Side-chain chemistry of an antibody Fv against a receiver domain protein

The site on this target, a cyclic-phosphate processing Receiver domain-containing protein, poses a problem of mixed chemistry. Acidic and basic side chains lie close together, beside aromatic and aliphatic groups and loops with exposed backbone. A binder has to cover the nonpolar parts while replacing the water it strips from the polar ones.

Target sequence: MTQFKLWIDDMREPPENEPKYTFDNSGWLWCRSTKEAITAIRMYDRSFNAETILIDLDHDSGTYQDEGGDYINILNWLEASGMVDTGYFFHIHSMNPVGVQNMRAIIEHNGWREVK

Starting antibody Fv: VH: QVQLVQSGAEVKKPGASVKVSCKASGYDFKRFYINWMRQAPGQGLEWMGWIDPYKGTTTYADKFQGRVTFTLDTSISTAYMELSRLRSDDTAVYYCARSRKHRIQFPYWGQGTLVTVSS VL: DVVMTQSPLSLPVTLGQPASISCRSSQSLLDGVDDSELHWYLQKPGQSPQLLIYLASYRLSGVPDRFSGSGSGTDFTLKISRVEAEDVGVYYCMQGLKSPYTFGQGTKLEIK

All structures and effects on binding described here are computed predictions, not laboratory measurements. Numbering runs sequentially along each chain and follows no antibody scheme. Binder residues are marked heavy or light, and each step is made on and compared with the current lead, the best design up to that point.

1. With heavy R98Q/R103S, predicted affinity decreases. In the starting CDR-H3, heavy Arg98 hydrogen-bonds to the backbone of target Phe48, and heavy Arg103 lies against target Asp45 in a salt bridge. The variant cannot be placed reliably on the target. Losing positive charge is a plausible cause, although the swaps cannot be judged separately. The starting design remains the current lead.

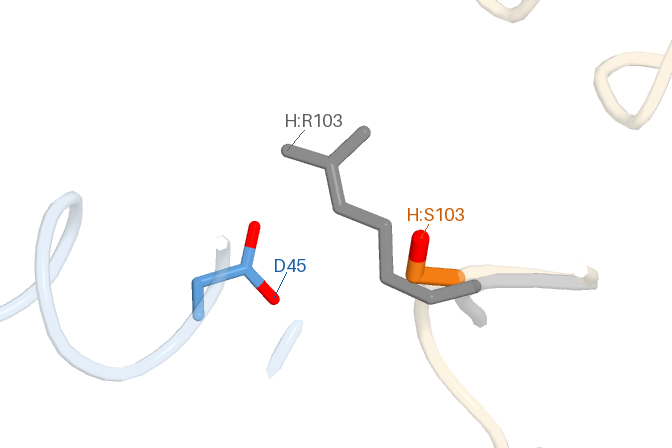
Heavy R103S near target Asp45, with the variant laid onto the earlier pose, the old side chain gray, the new one orange and the target blue. Throughout, dashed lines are the polar contacts of just the one model drawn; a bond that most other predictions lack is treated as absent in the text.

2. Heavy Y54W/light D35S makes computed binding go down. Heavy Tyr54 in CDR-H2 rests on target Thr86, while light Asp35 in CDR-L1 forms salt bridges with target Arg42 and Arg46. The new contacts are uncertain. Serine cannot supply the charge pairing, and tryptophan may fit less well than tyrosine, so either could be responsible. Neither is kept.

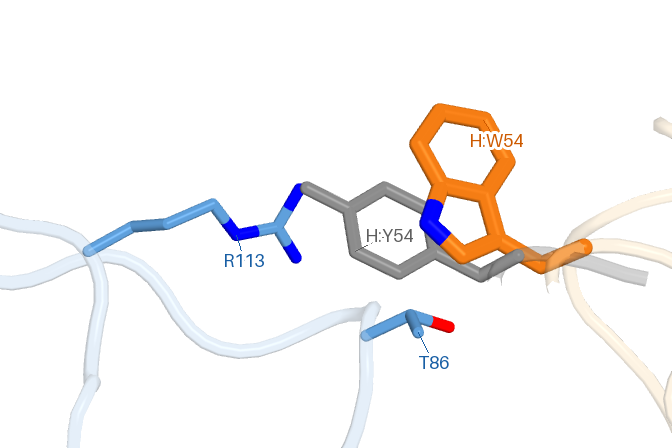
Heavy Y54W with target Thr86 and Arg113.

3. After heavy R98W/R100F, predicted affinity decreases sharply. Heavy Arg100 in CDR-H3 hydrogen-bonds to target Tyr44 and the backbone of Ser47 and Ala50, and pairs with target Asp85. Phenylalanine can do none of this, and tryptophan may also forfeit the bond from heavy Arg98 to the target backbone. No dependable pose emerges, and the pair is dropped.

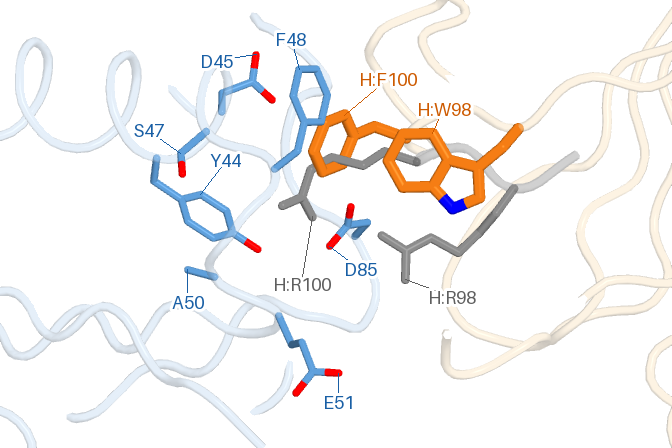
Heavy R98W/R100F among target Tyr44, Ser47, Phe48, Ala50 and Asp85.

4. The swaps are heavy R103K/light D34L, and computed binding goes down. Heavy Arg103 pairs with target Asp45, whereas light Asp34 in CDR-L1 has no consistent partner on the target. Lysine keeps the charge, so the flat guanidinium group may matter, or leucine may disturb the light-chain loop. The variant's placement is too uncertain to decide, and the current lead stands.

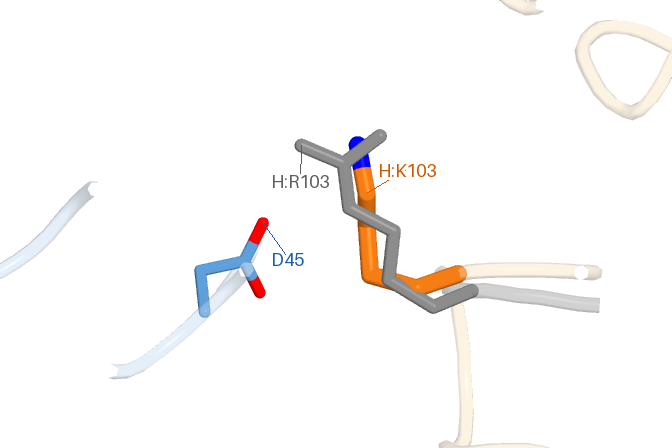
Heavy R103K beside target Asp45.

5. Heavy K30T leaves predicted affinity about the same. This CDR-H1 position only grazes target Thr86, as either lysine or threonine. The long, charged side chain appears to add little at this edge of the interface, and the swap is not adopted.

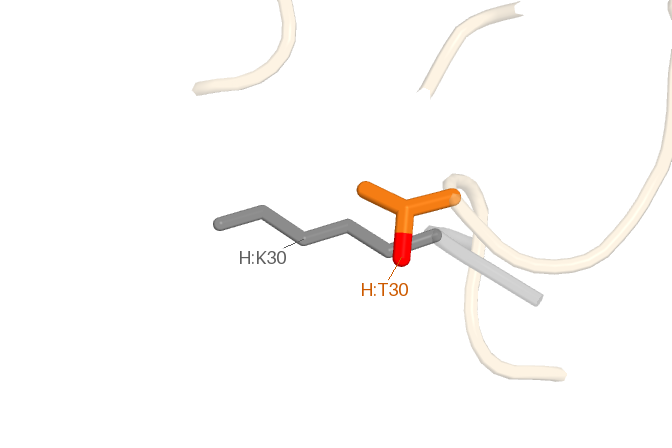
Heavy K30T, with no target residue near enough to be drawn.

6. With heavy R100S alone, computed binding goes down, and the arginine stays. The variant has no reliable pose, but serine is probably too short to reach the backbone of target Ser47 and Ala50, and it has no charge to offer target Asp85. This single swap shows that heavy position 100 matters in its own right.

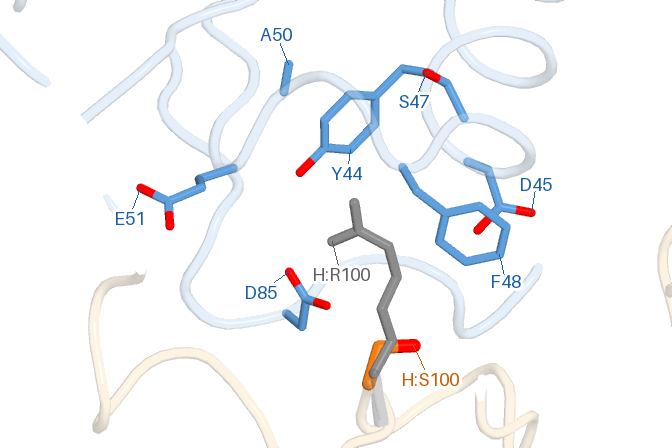
Heavy R100S with target Tyr44, Ser47, Ala50 and Asp85.

7. Heavy Q105R/Y108H leaves computed binding essentially level. In CDR-H3, heavy Gln105 only brushes target Phe48, while arginine lies against it and hydrogen-bonds to the backbone of target Arg46. Heavy His108 preserves the tyrosine's hydrogen bond to target Asn49. The added contacts bring no evident net gain, and the current lead is unchanged.

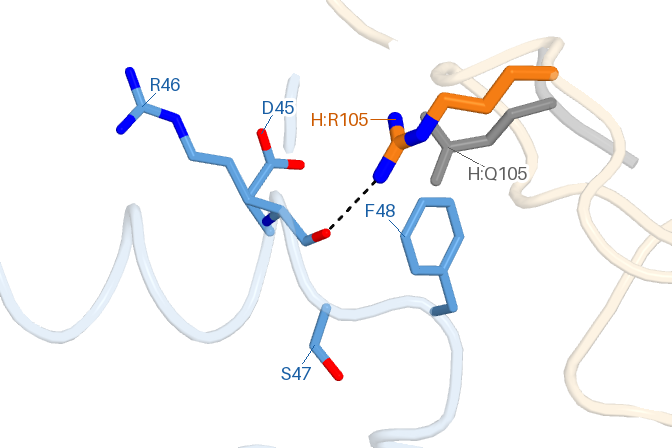
Heavy Q105R near target Asp45, Arg46, Ser47 and Phe48.

8. For heavy Y27R/F32M, predicted affinity decreases. Both CDR-H1 residues lie near target Glu51, heavy Tyr27 making marginal contact and heavy Phe32 resting against it. Where the replacements sit is unresolved. Flexible methionine may be a poor substitute for a rigid ring, or arginine may unsettle the loop despite the nearby acid. Both are discarded.

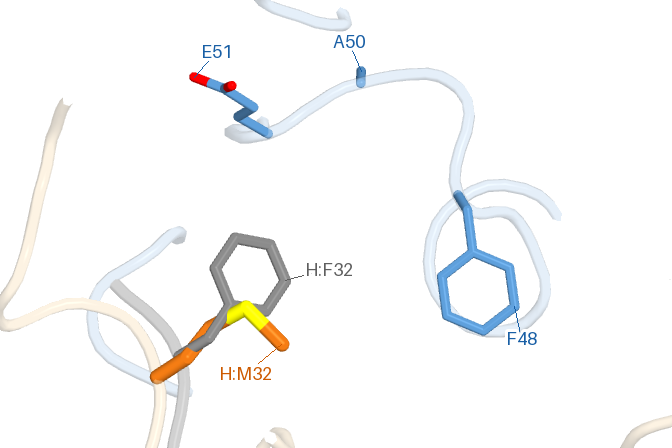
Heavy F32M with target Phe48, Ala50 and Glu51.

9. Heavy R100N sends computed binding down and is not kept. Asparagine can donate hydrogen bonds, but it is neutral and much shorter than the arginine that reaches the target's Ser47 and Ala50 backbone and Asp85. No trustworthy pose results. Taken with serine, this suggests that polarity without length or positive charge is insufficient here.

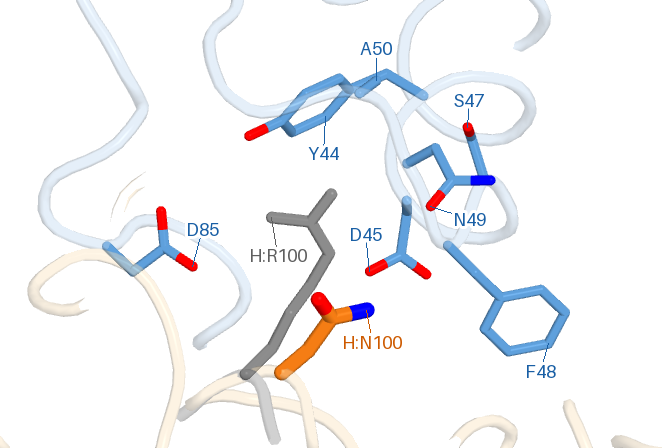
Heavy R100N among target Tyr44, Ser47, Asn49, Ala50 and Asp85.

10. With heavy D28T, predicted affinity increases greatly. Heavy Asp28 in CDR-H1 scarcely meets target Glu51, whereas threonine hydrogen-bonds to it through both backbone and side chain. The likely explanation is that removing a negative charge lets the loop approach the glutamate, while the hydroxyl supplies a donor. This variant becomes the current lead.

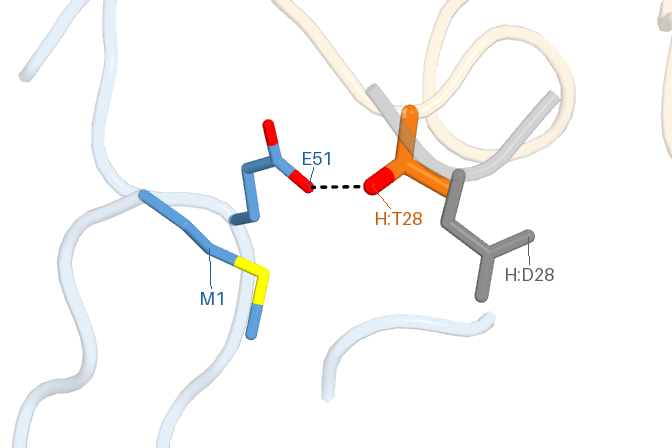
Heavy D28T with target Met1 and Glu51.

11. Under heavy F32L/light L60Q, computed binding goes down steeply. Heavy Leu32 loses the steady contact that phenylalanine makes with target Glu51. In CDR-L2, light Gln60 still lies against target Phe48, though an amide is a less natural partner for that ring than leucine. A new contact between light Tyr54 and target Arg46 does not compensate. As in step 8, losing heavy Phe32 is suspect but not isolated. The pair is rejected.

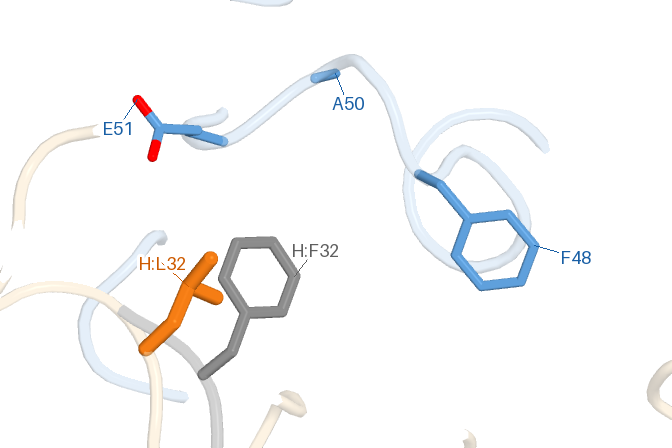
Heavy F32L near target Phe48, Ala50 and Glu51.

12. Heavy R100N/R103Q brings a large decrease in predicted affinity. In the current lead, heavy Arg100 bonds to the backbone of target Ser47 and Ala50, and heavy Arg103 keeps its salt bridge with target Asp45. Shorter, neutral amides probably cannot maintain this arrangement, although the variant's contacts are undetermined. Both arginines stay.

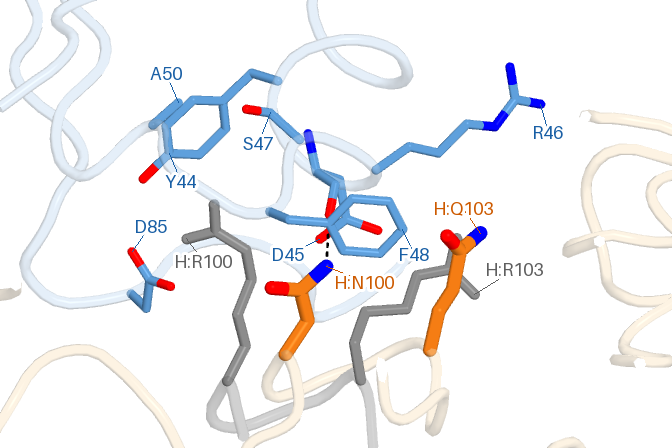
Heavy R100N/R103Q with target Asp45, Ser47, Ala50 and Asp85.

13. With heavy K30L/light Y58W, computed binding hardly moves. Heavy Leu30 skims target Thr86 as lysine does. In CDR-L2, light Trp58 keeps the tyrosine's packing against target Arg46 but not its hydrogen bond, suggesting that the aromatic face matters more than the hydroxyl. Neither swap is carried forward.

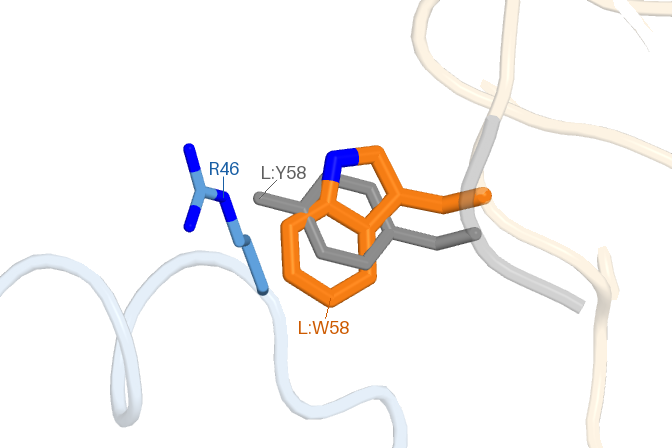
Light Y58W beside target Arg46.

14. This step combines heavy R100N/light V33D, and predicted affinity decreases strongly. Light Val33 in CDR-L1 nestles against target Trp77, Ser81 and Met83, with its backbone bonded to target Arg42. The variant cannot be positioned with confidence. Heavy Asn100 is already unfavorable alone, and a carboxylate on this largely nonpolar patch plausibly adds a desolvation cost. The current lead holds.

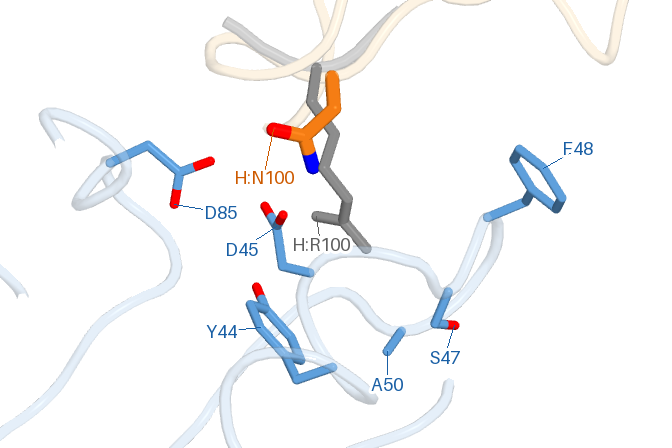
Heavy R100N, laid onto the earlier pose, with target Tyr44, Ser47, Ala50 and Asp85.

15. Heavy R31Y/R100K makes computed binding go up. In CDR-H1, heavy Arg31 contacts target Glu51 but sits near the like charge of target Arg113; tyrosine removes that pairing and covers target Glu51 and Thr52. Heavy Lys100 remains a long, positive donor, bonding to the target backbone at Tyr44 and Ser47 instead of Ser47 and Ala50. Target Asn49 also gains a hydrogen bond from heavy Arg98 and packing from heavy Phe32 and Tyr108. Credit cannot be divided, and both swaps enter the current lead.

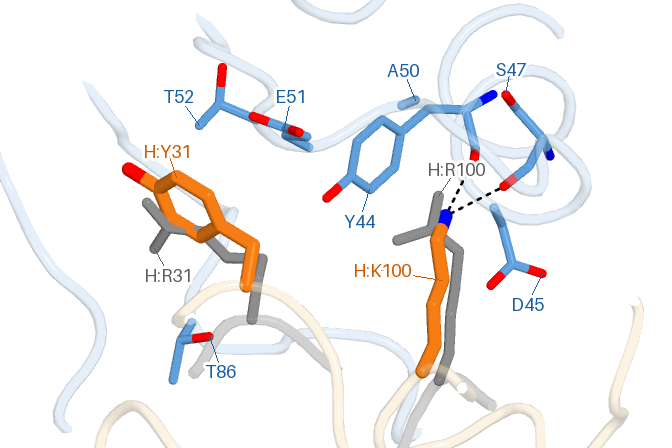
Heavy R31Y/R100K among target Tyr44, Ser47, Ala50, Glu51 and Thr52.

16. After heavy H102I/light G32K, predicted affinity increases. Heavy Ile102 in CDR-H3 lies against target Met83, as histidine does, and may suit that nonpolar side chain better. Light Lys32 in CDR-L1 rests on target Ser81, which glycine hardly reaches. Either swap could drive the gain, which comes despite heavy Arg103 nearing the like charge of target Arg42. Also lost are heavy Phe32's contact with target Asn49 and the hydrogen bonds from heavy Lys100 to target Tyr44 and light Val33 to target Arg42. Both swaps join the current lead.

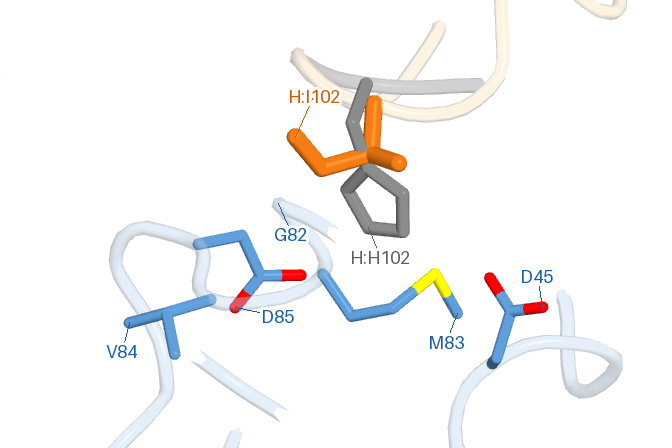
Heavy H102I with target Asp45, Gly82, Met83, Val84 and Asp85.

17. With heavy K30S, computed binding goes down. A glancing contact with target Thr86 gives way to one with target Arg113, and the binder shifts. Heavy Thr28 and Tyr31 leave target Glu51 for Met1, with the tyrosine also reaching target Phe23. Losing Glu51 probably explains the decline, but the local contacts do not explain the shift, since threonine and leucine are tolerated here in earlier leads. Lysine stays.

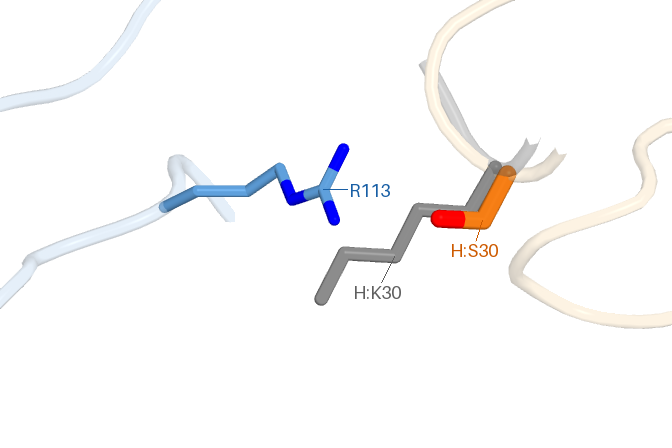
Heavy K30S near target Arg113, with the old binder laid onto the new pose.

The best design is the one from step 16, carrying heavy D28T/R31Y/R100K/H102I and light G32K. Its predicted affinity is far above that of the start, and its interface is modelled with confidence.

Final antibody Fv: VH: QVQLVQSGAEVKKPGASVKVSCKASGYTFKYFYINWMRQAPGQGLEWMGWIDPYKGTTTYADKFQGRVTFTLDTSISTAYMELSRLRSDDTAVYYCARSKKIRIQFPYWGQGTLVTVSS VL: DVVMTQSPLSLPVTLGQPASISCRSSQSLLDKVDDSELHWYLQKPGQSPQLLIYLASYRLSGVPDRFSGSGSGTDFTLKISRVEAEDVGVYYCMQGLKSPYTFGQGTKLEIK

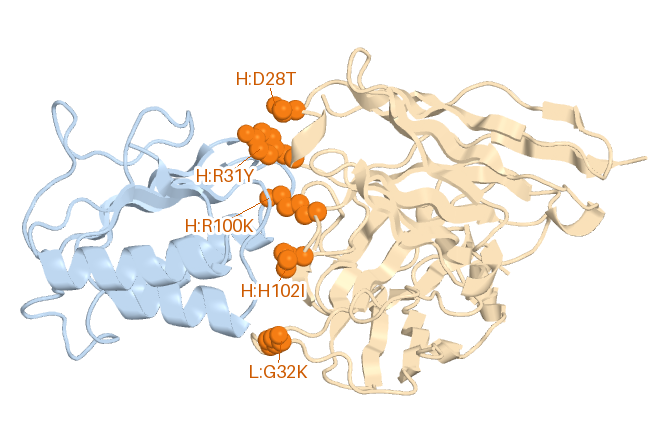
The whole final complex, with the target pale blue, the binder pale orange and side chains that differ from the start as orange spheres.

Around target Glu51, the predictions favor a neutral hydrogen-bond donor and aromatic cover. Threonine at heavy 28 gives the only gain traced to a single swap. Heavy Tyr31 and Phe32 supply the rings, though their support comes from paired swaps.

Along the target stretch from Asp45 to Ala50, they favor long, positive side chains in CDR-H3. Heavy 100 takes lysine or arginine to reach the backbone. On less direct evidence, arginine is preferred at heavy 98 for target Phe48 and Asn49, and at heavy 103 for target Asp45, with light Asp35 answering target Arg42.

Elsewhere the favored design relies on packing: heavy Ile102 and light Val33 at target Met83, light Lys32 at target Ser81, an aromatic at light 58 against target Arg46, and heavy Pro107 with light Leu51, Tyr54 and Leu60 around target Phe48. The predictions argue against an acid at heavy 28, short neutral residues at heavy 100 and serine at heavy 30. More tentatively, they disfavor aromatics at heavy 98 and 100, losing the ring at heavy 32, and polar replacements at light 33 and 60.